The starting design is a nanobody (VHH) set against a largely helical surface of a DUF1599 domain-containing protein from Lactobacillus.

Target sequence: MNKSNPFIKYTDHLAETLQEKNDAYGDSFGKSLDEDGLLVLKIRLGDKFNRISSLIKKGELKENDESLEDTLLDLAGYSILGLKWLKEKEND

Starting nanobody: EVQLVESGGGLVQPGGSLRLSCAASGFTFSEYFMSWVRQAPGKGLEWIGRILLKGGTYYNPSLESLVTISRDNSKNTLYLQMNSLRAEDTATYYCARDQESLVRRPPAGLDYWGQGTTVTVSS

Computed backbone of the complex, before any changes:
Amino acid sequence: MNKSNPFIKYTDHLAETLQEKNDAYGDSFGKSLDEDGLLVLKIRLGDKFNRISSLIKKGELKENDESLEDTLLDLAGYSILGLKWLKEKEND
Amino acid sequence: EVQLVESGGGLVQPGGSLRLSCAASGFTFSEYFMSWVRQAPGKGLEWIGRILLKGGTYYNPSLESLVTISRDNSKNTLYLQMNSLRAEDTATYYCARDQESLVRRPPAGLDYWGQGTTVTVSS
């Protein structure tokens, strides 16, 4: 049992979130990577980073639409999807 | 300043077709995903779909057969083609700049919206 690892609850939550999105809408971002390449990953990560900057600048840590927590999870999620895509292309 | 201006709405007969336009300014249009969203009278927002940088599209599964989203990056313009329109397609249609969220469903992640254009489908 790896219950002492403090990171597992966050990585498990992220994995569940990514799986739920895939079940609802398919792997739309992977398809976008196939079409547009790593540029789309850069743009998506940049967008989420800029949102963090805006939340900090306004002094607001949370909005009804996307909170800071949501944005951090999006950043981590896009990074994992990018890594997964790179690995899958190497195996081709 | 980011601006999105929809046009092309109006009254249309059942079975008809309509093409909506969204003129974008104040940002580098070609570097952003874009979405269409609609709101029927008395109902909530319904995400229609998104278009990627080079024209790939992803649709709300319930609307996929009814609509086509396209873009012309040289004109900074987003389009929504609707065919075989029905009374239930009566709504205000919005374009929005799309910063996709993985953890929230659309329309979460749409940071700038147009004012909307109204489509009425009536005999």

All structures, and all verdicts on whether binding rises, falls or holds, are computed rather than measured. Residues are numbered sequentially along each chain, not by an antibody scheme.

CDR3 supplies much of the interface. Binder E100 forms a salt bridge with target K21, binder L102 lies against target G77, Y78 and L81, and binder R104 pairs with target D70. From CDR1, F33 rests on target V40 and R44, while CDR2 meets target S28, K31, S32 and D36. Framework W47 joins CDR3 residues R105 and P106 around target Y25.

Each trial makes a substitution in the reference, the best design so far, and is compared with it.

## Trial 1: R105W

R105W in CDR3 is about level by the score, so the reference stays. The arginine rests on target Y25, and tryptophan extends that contact to K21 and A24. However, binder E100 loses its salt bridge to target K21, and binder S101 its hydrogen bond to target E66, which may offset the broader packing.

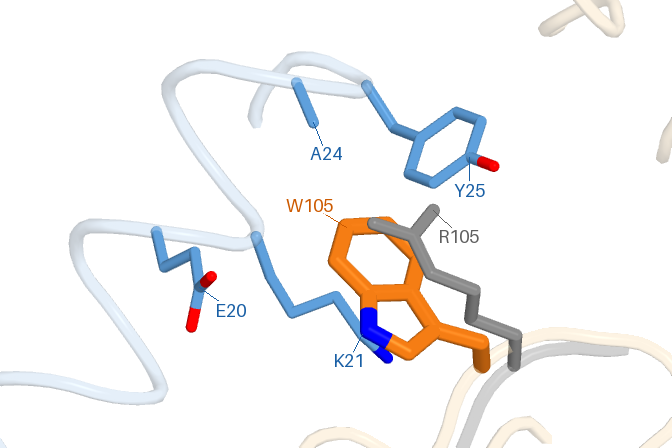
R105W, with the old side chain in gray, the new one in orange, and target E20, K21, A24 and Y25 in blue. These views use one predicted model apiece and draw its polar contacts as dashes; the text follows the consensus of the predictions, so the two can differ.

## Trial 2: G109N

G109N, late in CDR3, is predicted to destabilize the complex and is set aside. Glycine only grazes target E66, and the variant cannot be placed reliably. The loop may need glycine's small size or backbone freedom here.

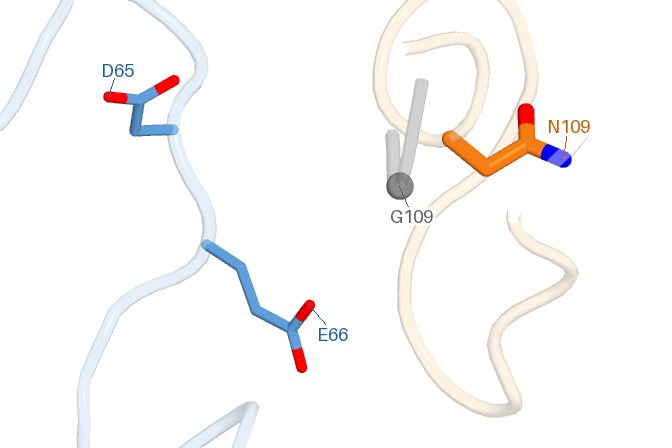
G109N beside target D65 and E66.

## Trial 3: Y32R

Y32R in CDR1 is superior by the score and becomes the reference. Tyrosine hardly reaches target D47, whereas arginine forms a salt bridge with it. That pairing appears to outweigh the cost of bringing a positive charge near target R44.

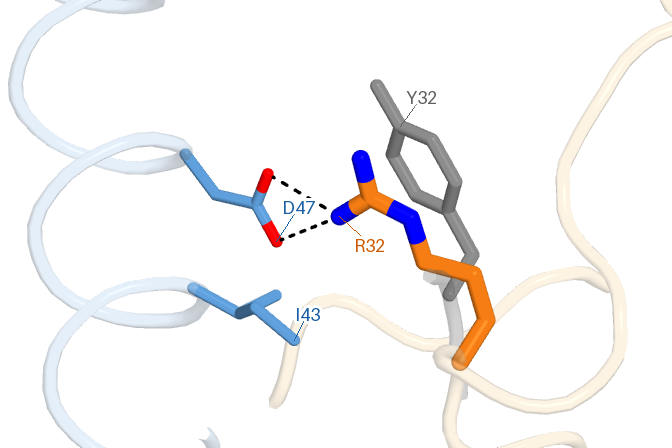
Y32R with target I43 and D47.

## Trial 4: E100W

The CDR3 substitution E100W is predicted to destabilize the complex greatly and is dropped. In the reference, glutamate pairs with target K21 and hydrogen bonds to S28 and Y78. The variant has no dependable pose, but a bulky, uncharged ring seems a poor replacement in such polar surroundings.

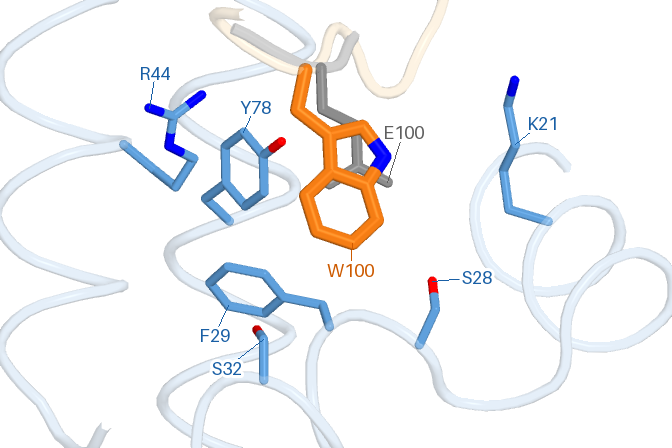
E100W among target K21, S28, F29, S32, R44 and Y78.

## Trial 5: R104G

With R104G in CDR3, the design is far inferior by the score, and arginine stays. It makes a salt bridge to target D70 and a hydrogen bond to the backbone of target D65. The variant's placement is uncertain; glycine offers no side chain for these interactions and may also loosen the loop.

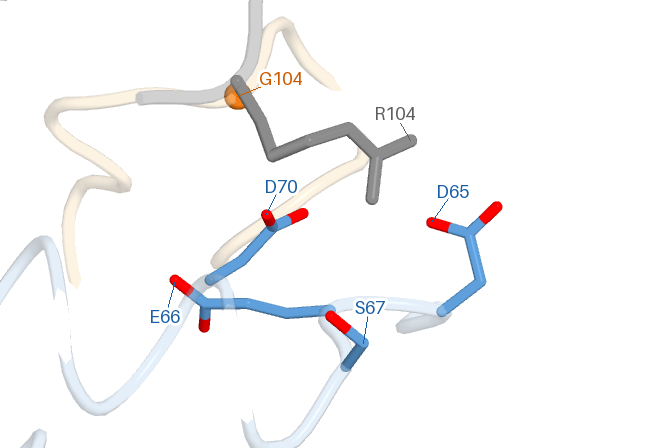
R104G near target D65, E66, S67 and D70.

## Trial 6: Y58F

Y58F in CDR2 is predicted to stabilize the complex and joins Y32R in the reference. The ring still lies along target G26, D27, S28 and K31, but gives up a hydrogen bond to the D27 backbone. Binder F33 gains contact with target S28, while binder L53, K54 and E100 lose interactions with target V40, D36 and S28, respectively. The hydroxyl seems dispensable, though these contacts do not clearly explain the gain.

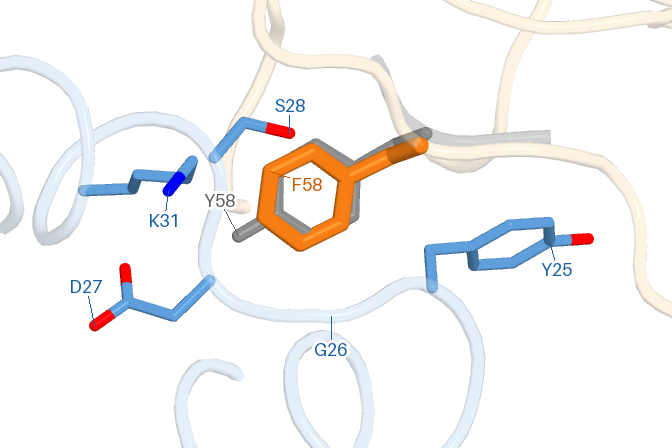
Y58F against target Y25, G26, D27, S28 and K31.

## Trial 7: Q99V

Q99V in CDR3 leaves predicted stability about unchanged and is not adopted. Valine keeps the contact with target D47 and the backbone hydrogen bond to K48. It loses the backbone bond to target R44 but adds packing against K48, apparently an even exchange.

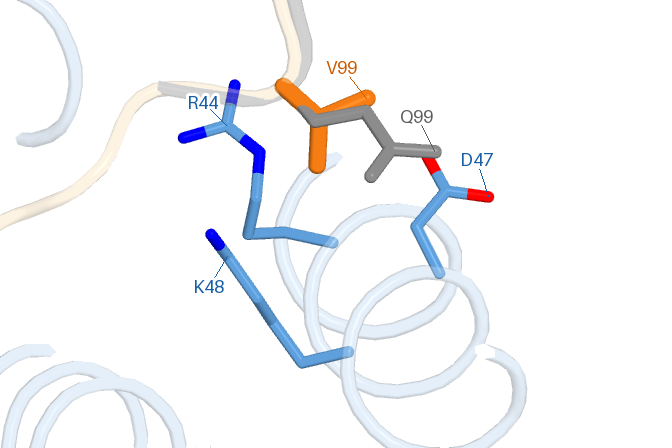
Q99V with target R44, D47 and K48.

## Trial 8: G109N

G109N in CDR3, now made alongside Y32R/Y58F, is far inferior by the score and is discarded. Again, glycine makes only a glancing contact with target E66, and the variant yields no trustworthy pose. A loss in both backgrounds supports the idea that this glycine serves the shape of the loop.

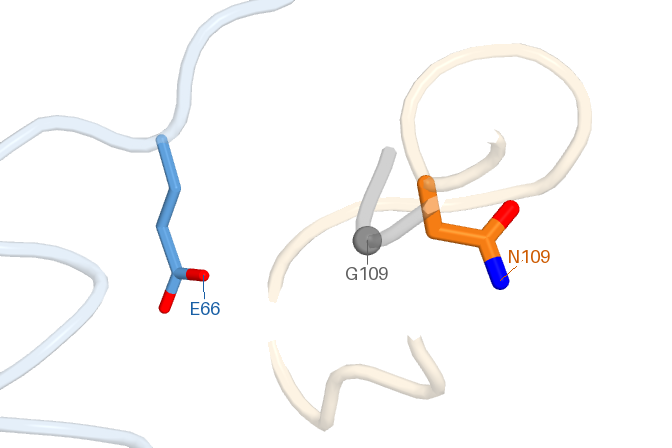
G109N next to target E66.

## Trial 9: F33Y

F33Y in CDR1 is predicted to destabilize the complex greatly, so phenylalanine remains. It sits among target S28, S32, V40 and R44. Tyrosine keeps V40 and R44 and hydrogen bonds to S32, but no longer rests on S28. Binder L52 also loses target S28 and K31, and binder W47 loses target Y25. Accommodating the hydroxyl may disturb the neighboring packing at a cost the new bond cannot repay.

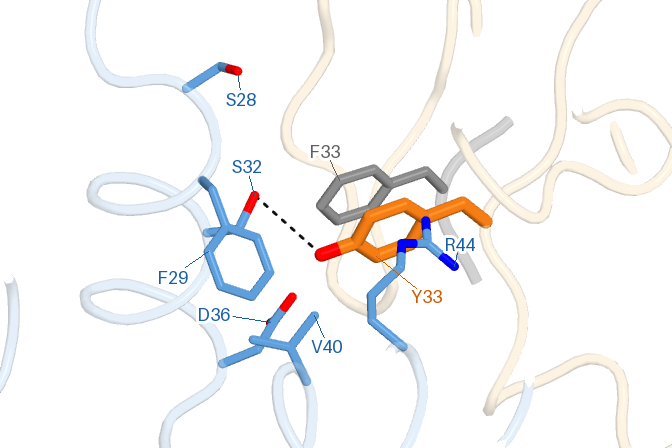
F33Y among target S28, F29, S32, D36, V40 and R44.

## Trial 10: L102V

By the score, L102V in CDR3 is far inferior, and it is not kept. Leucine fills a largely nonpolar site formed by target L18, G77, Y78 and L81, while its backbone bonds to D74. The valine variant cannot be positioned with confidence. Its shorter, beta-branched side chain probably cannot fill the same space.

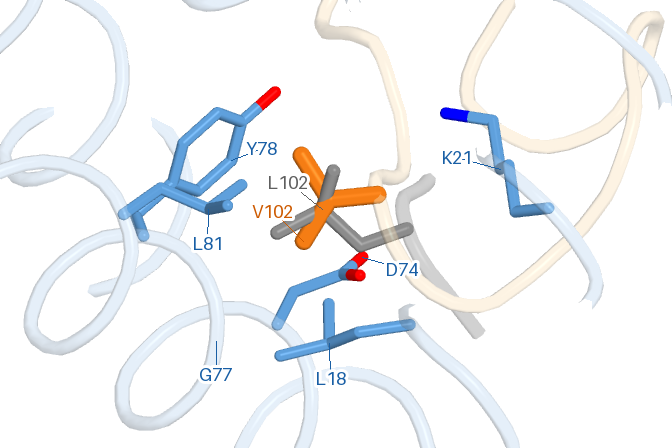
L102V with target L18, K21, D74, G77, Y78 and L81.

## Trial 11: E31L

E31L in CDR1 is predicted to stabilize the complex, making Y32R/Y58F/E31L the reference. Both side chains lie against target I43, but leucine gives that hydrophobic residue a nonpolar partner in place of a charged one, a plausible source of the gain. Binder F33 also picks up contact with target F29.

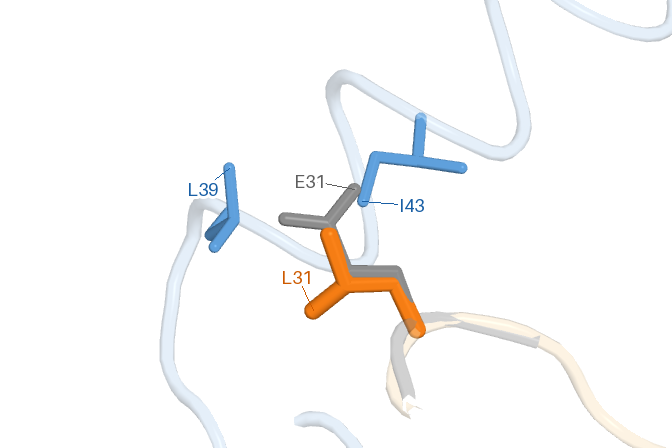
E31L beside target L39 and I43.

## Trial 12: E100D

E100D in CDR3 proves far inferior by the score and is rejected. Glutamate now bridges target K21 and R44, and its side chain hydrogen bonds to Y78. Aspartate retains the K21 bridge and a backbone bond to Y78, but loses the R44 bridge, the side-chain bond to Y78 and a backbone bond to target K48. With the charge preserved, shorter reach is the likely problem.

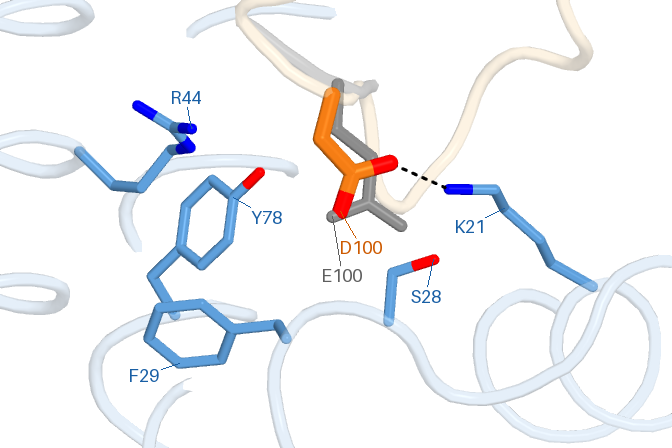
E100D among target K21, S28, F29, R44 and Y78.

## Trial 13: S101A

S101A in CDR3 is predicted to destabilize the complex severely, and the reference stands. Serine hydrogen bonds to target D74 through its hydroxyl and to K21 through its backbone. Alanine merely brushes these residues, and binder E100 loses its bridge to target R44. The small hydroxyl may both engage the target and hold its neighbors in position.

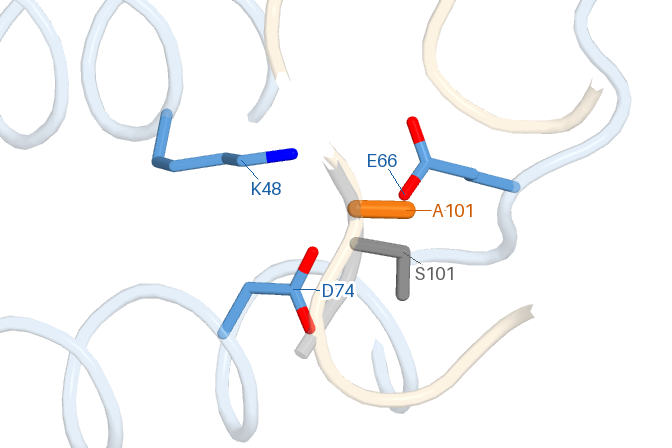
S101A with target K48, E66 and D74.

## Trial 14: Q99N

Q99N in CDR3 is roughly equivalent by the score, so glutamine is retained. Asparagine preserves both the packing against target D47 and the backbone bond to K48. Together with the valine result, this suggests that the exact side chain matters little here.

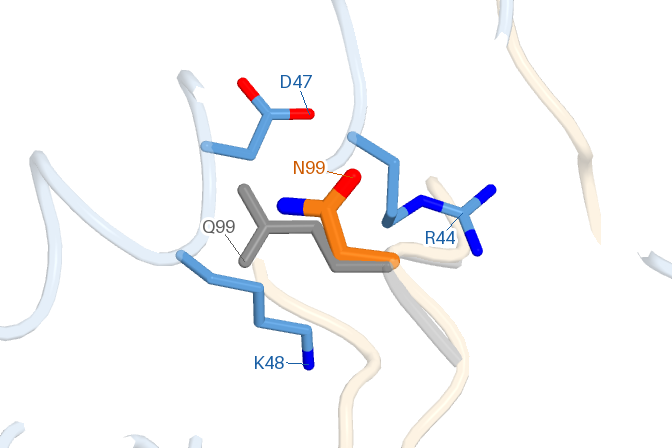
Q99N near target R44, D47 and K48.

## Trial 15: L110Y

L110Y, near the end of CDR3, is inferior by the score and is left out. Leucine has no persistent target contact, and tyrosine only skims target E63 and N64. Elsewhere, binder L31 loses target I43, and binder F33 trades target F29 and S32 for V40 and I43. The cost may be indirect, through a change in how CDR1 sits.

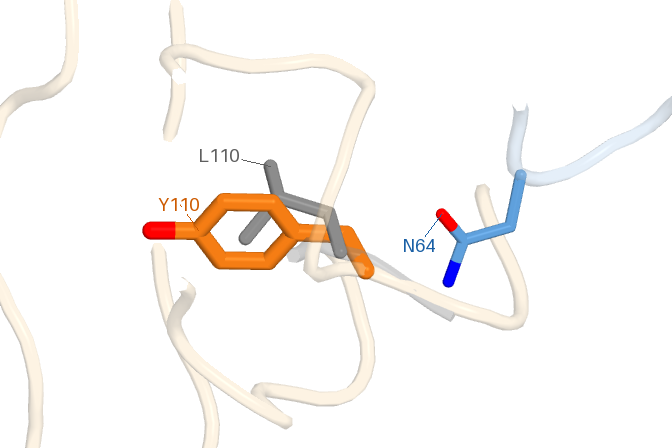
L110Y beside target N64.

## Trial 16: R105F

R105F in CDR3 is predicted to destabilize the complex and is not carried forward. In this reference, arginine both rests on target Y25 and hydrogen bonds to it. Phenylalanine covers target K21, A24 and Y25, as tryptophan did, but lacks that bond. Neither ring brings a gain, and the bond's absence from the starting design may explain why the earlier substitution was tolerated.

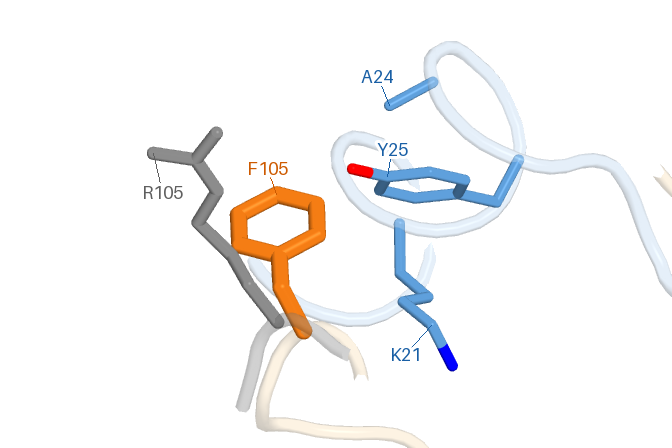
R105F against target K21, A24 and Y25.

## Trial 17: L102K

L102K in CDR3 comes out far inferior by the score, so leucine stays. Lysine still reaches target L18, Y78 and L81 and keeps the backbone bond to D74, but loses G77. Binder E100 also loses its bridge to target R44. Placing a charge in this nonpolar site is probably costly even when most contacts survive.

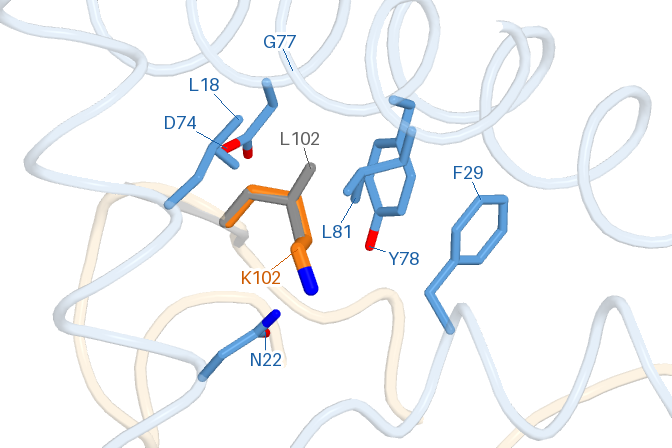
L102K among target L18, N22, F29, D74, G77, Y78 and L81.

## Trial 18: E100I

E100I in CDR3 is predicted to destabilize the complex greatly and is dropped. No reliable pose emerges, but isoleucine cannot reproduce glutamate's salt bridges to target K21 and R44 or its side-chain bond to Y78. Taken with tryptophan and aspartate, it suggests that the position needs both charge and length.

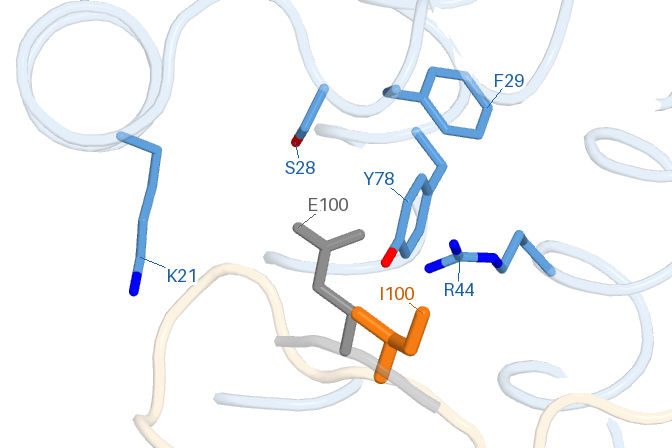
E100I with target K21, S28, F29, R44 and Y78.

## The final design and what the target favors

The best design carries E31L/Y32R/Y58F. It is far superior to the start by the score, and its interface is predicted with moderate confidence.

Final nanobody: EVQLVESGGGLVQPGGSLRLSCAASGFTFSLRFMSWVRQAPGKGLEWIGRILLKGGTFYNPSLESLVTISRDNSKNTLYLQMNSLRAEDTATYYCARDQESLVRRPPAGLDYWGQGTTVTVSS

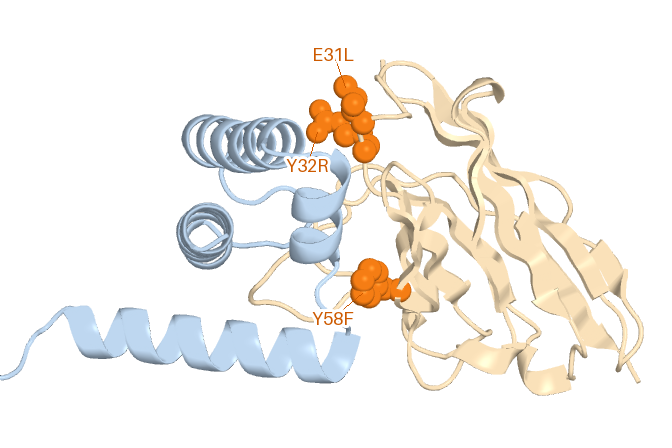
The whole final complex, with the target in pale blue, the binder in pale orange and the E31L/Y32R/Y58F side chains as orange spheres.

The predictions favor keeping the center of CDR3 intact. That means glutamate at binder position 100 to reach target K21, R44 and Y78, serine at 101 for target D74, leucine at 102 for the nonpolar site by target L18 and L81, and arginine at 104 for target D70. Binder position 99 tolerates valine or asparagine without benefit.

The predicted gains come from matching the surrounding loops to the surface they face: a nonpolar side chain at binder position 31 against target I43, a positive one at 32 opposite target D47, and phenylalanine at 58 along target G26 to K31.

The predictions argue against shortening or neutralizing binder E100, shrinking or charging L102, stripping the polar groups from S101 or R104, and adding a hydroxyl to F33. They also favor leaving binder G109 and L110 as they are, although these scarcely meet the target, and show no reward for an aromatic ring in place of R105.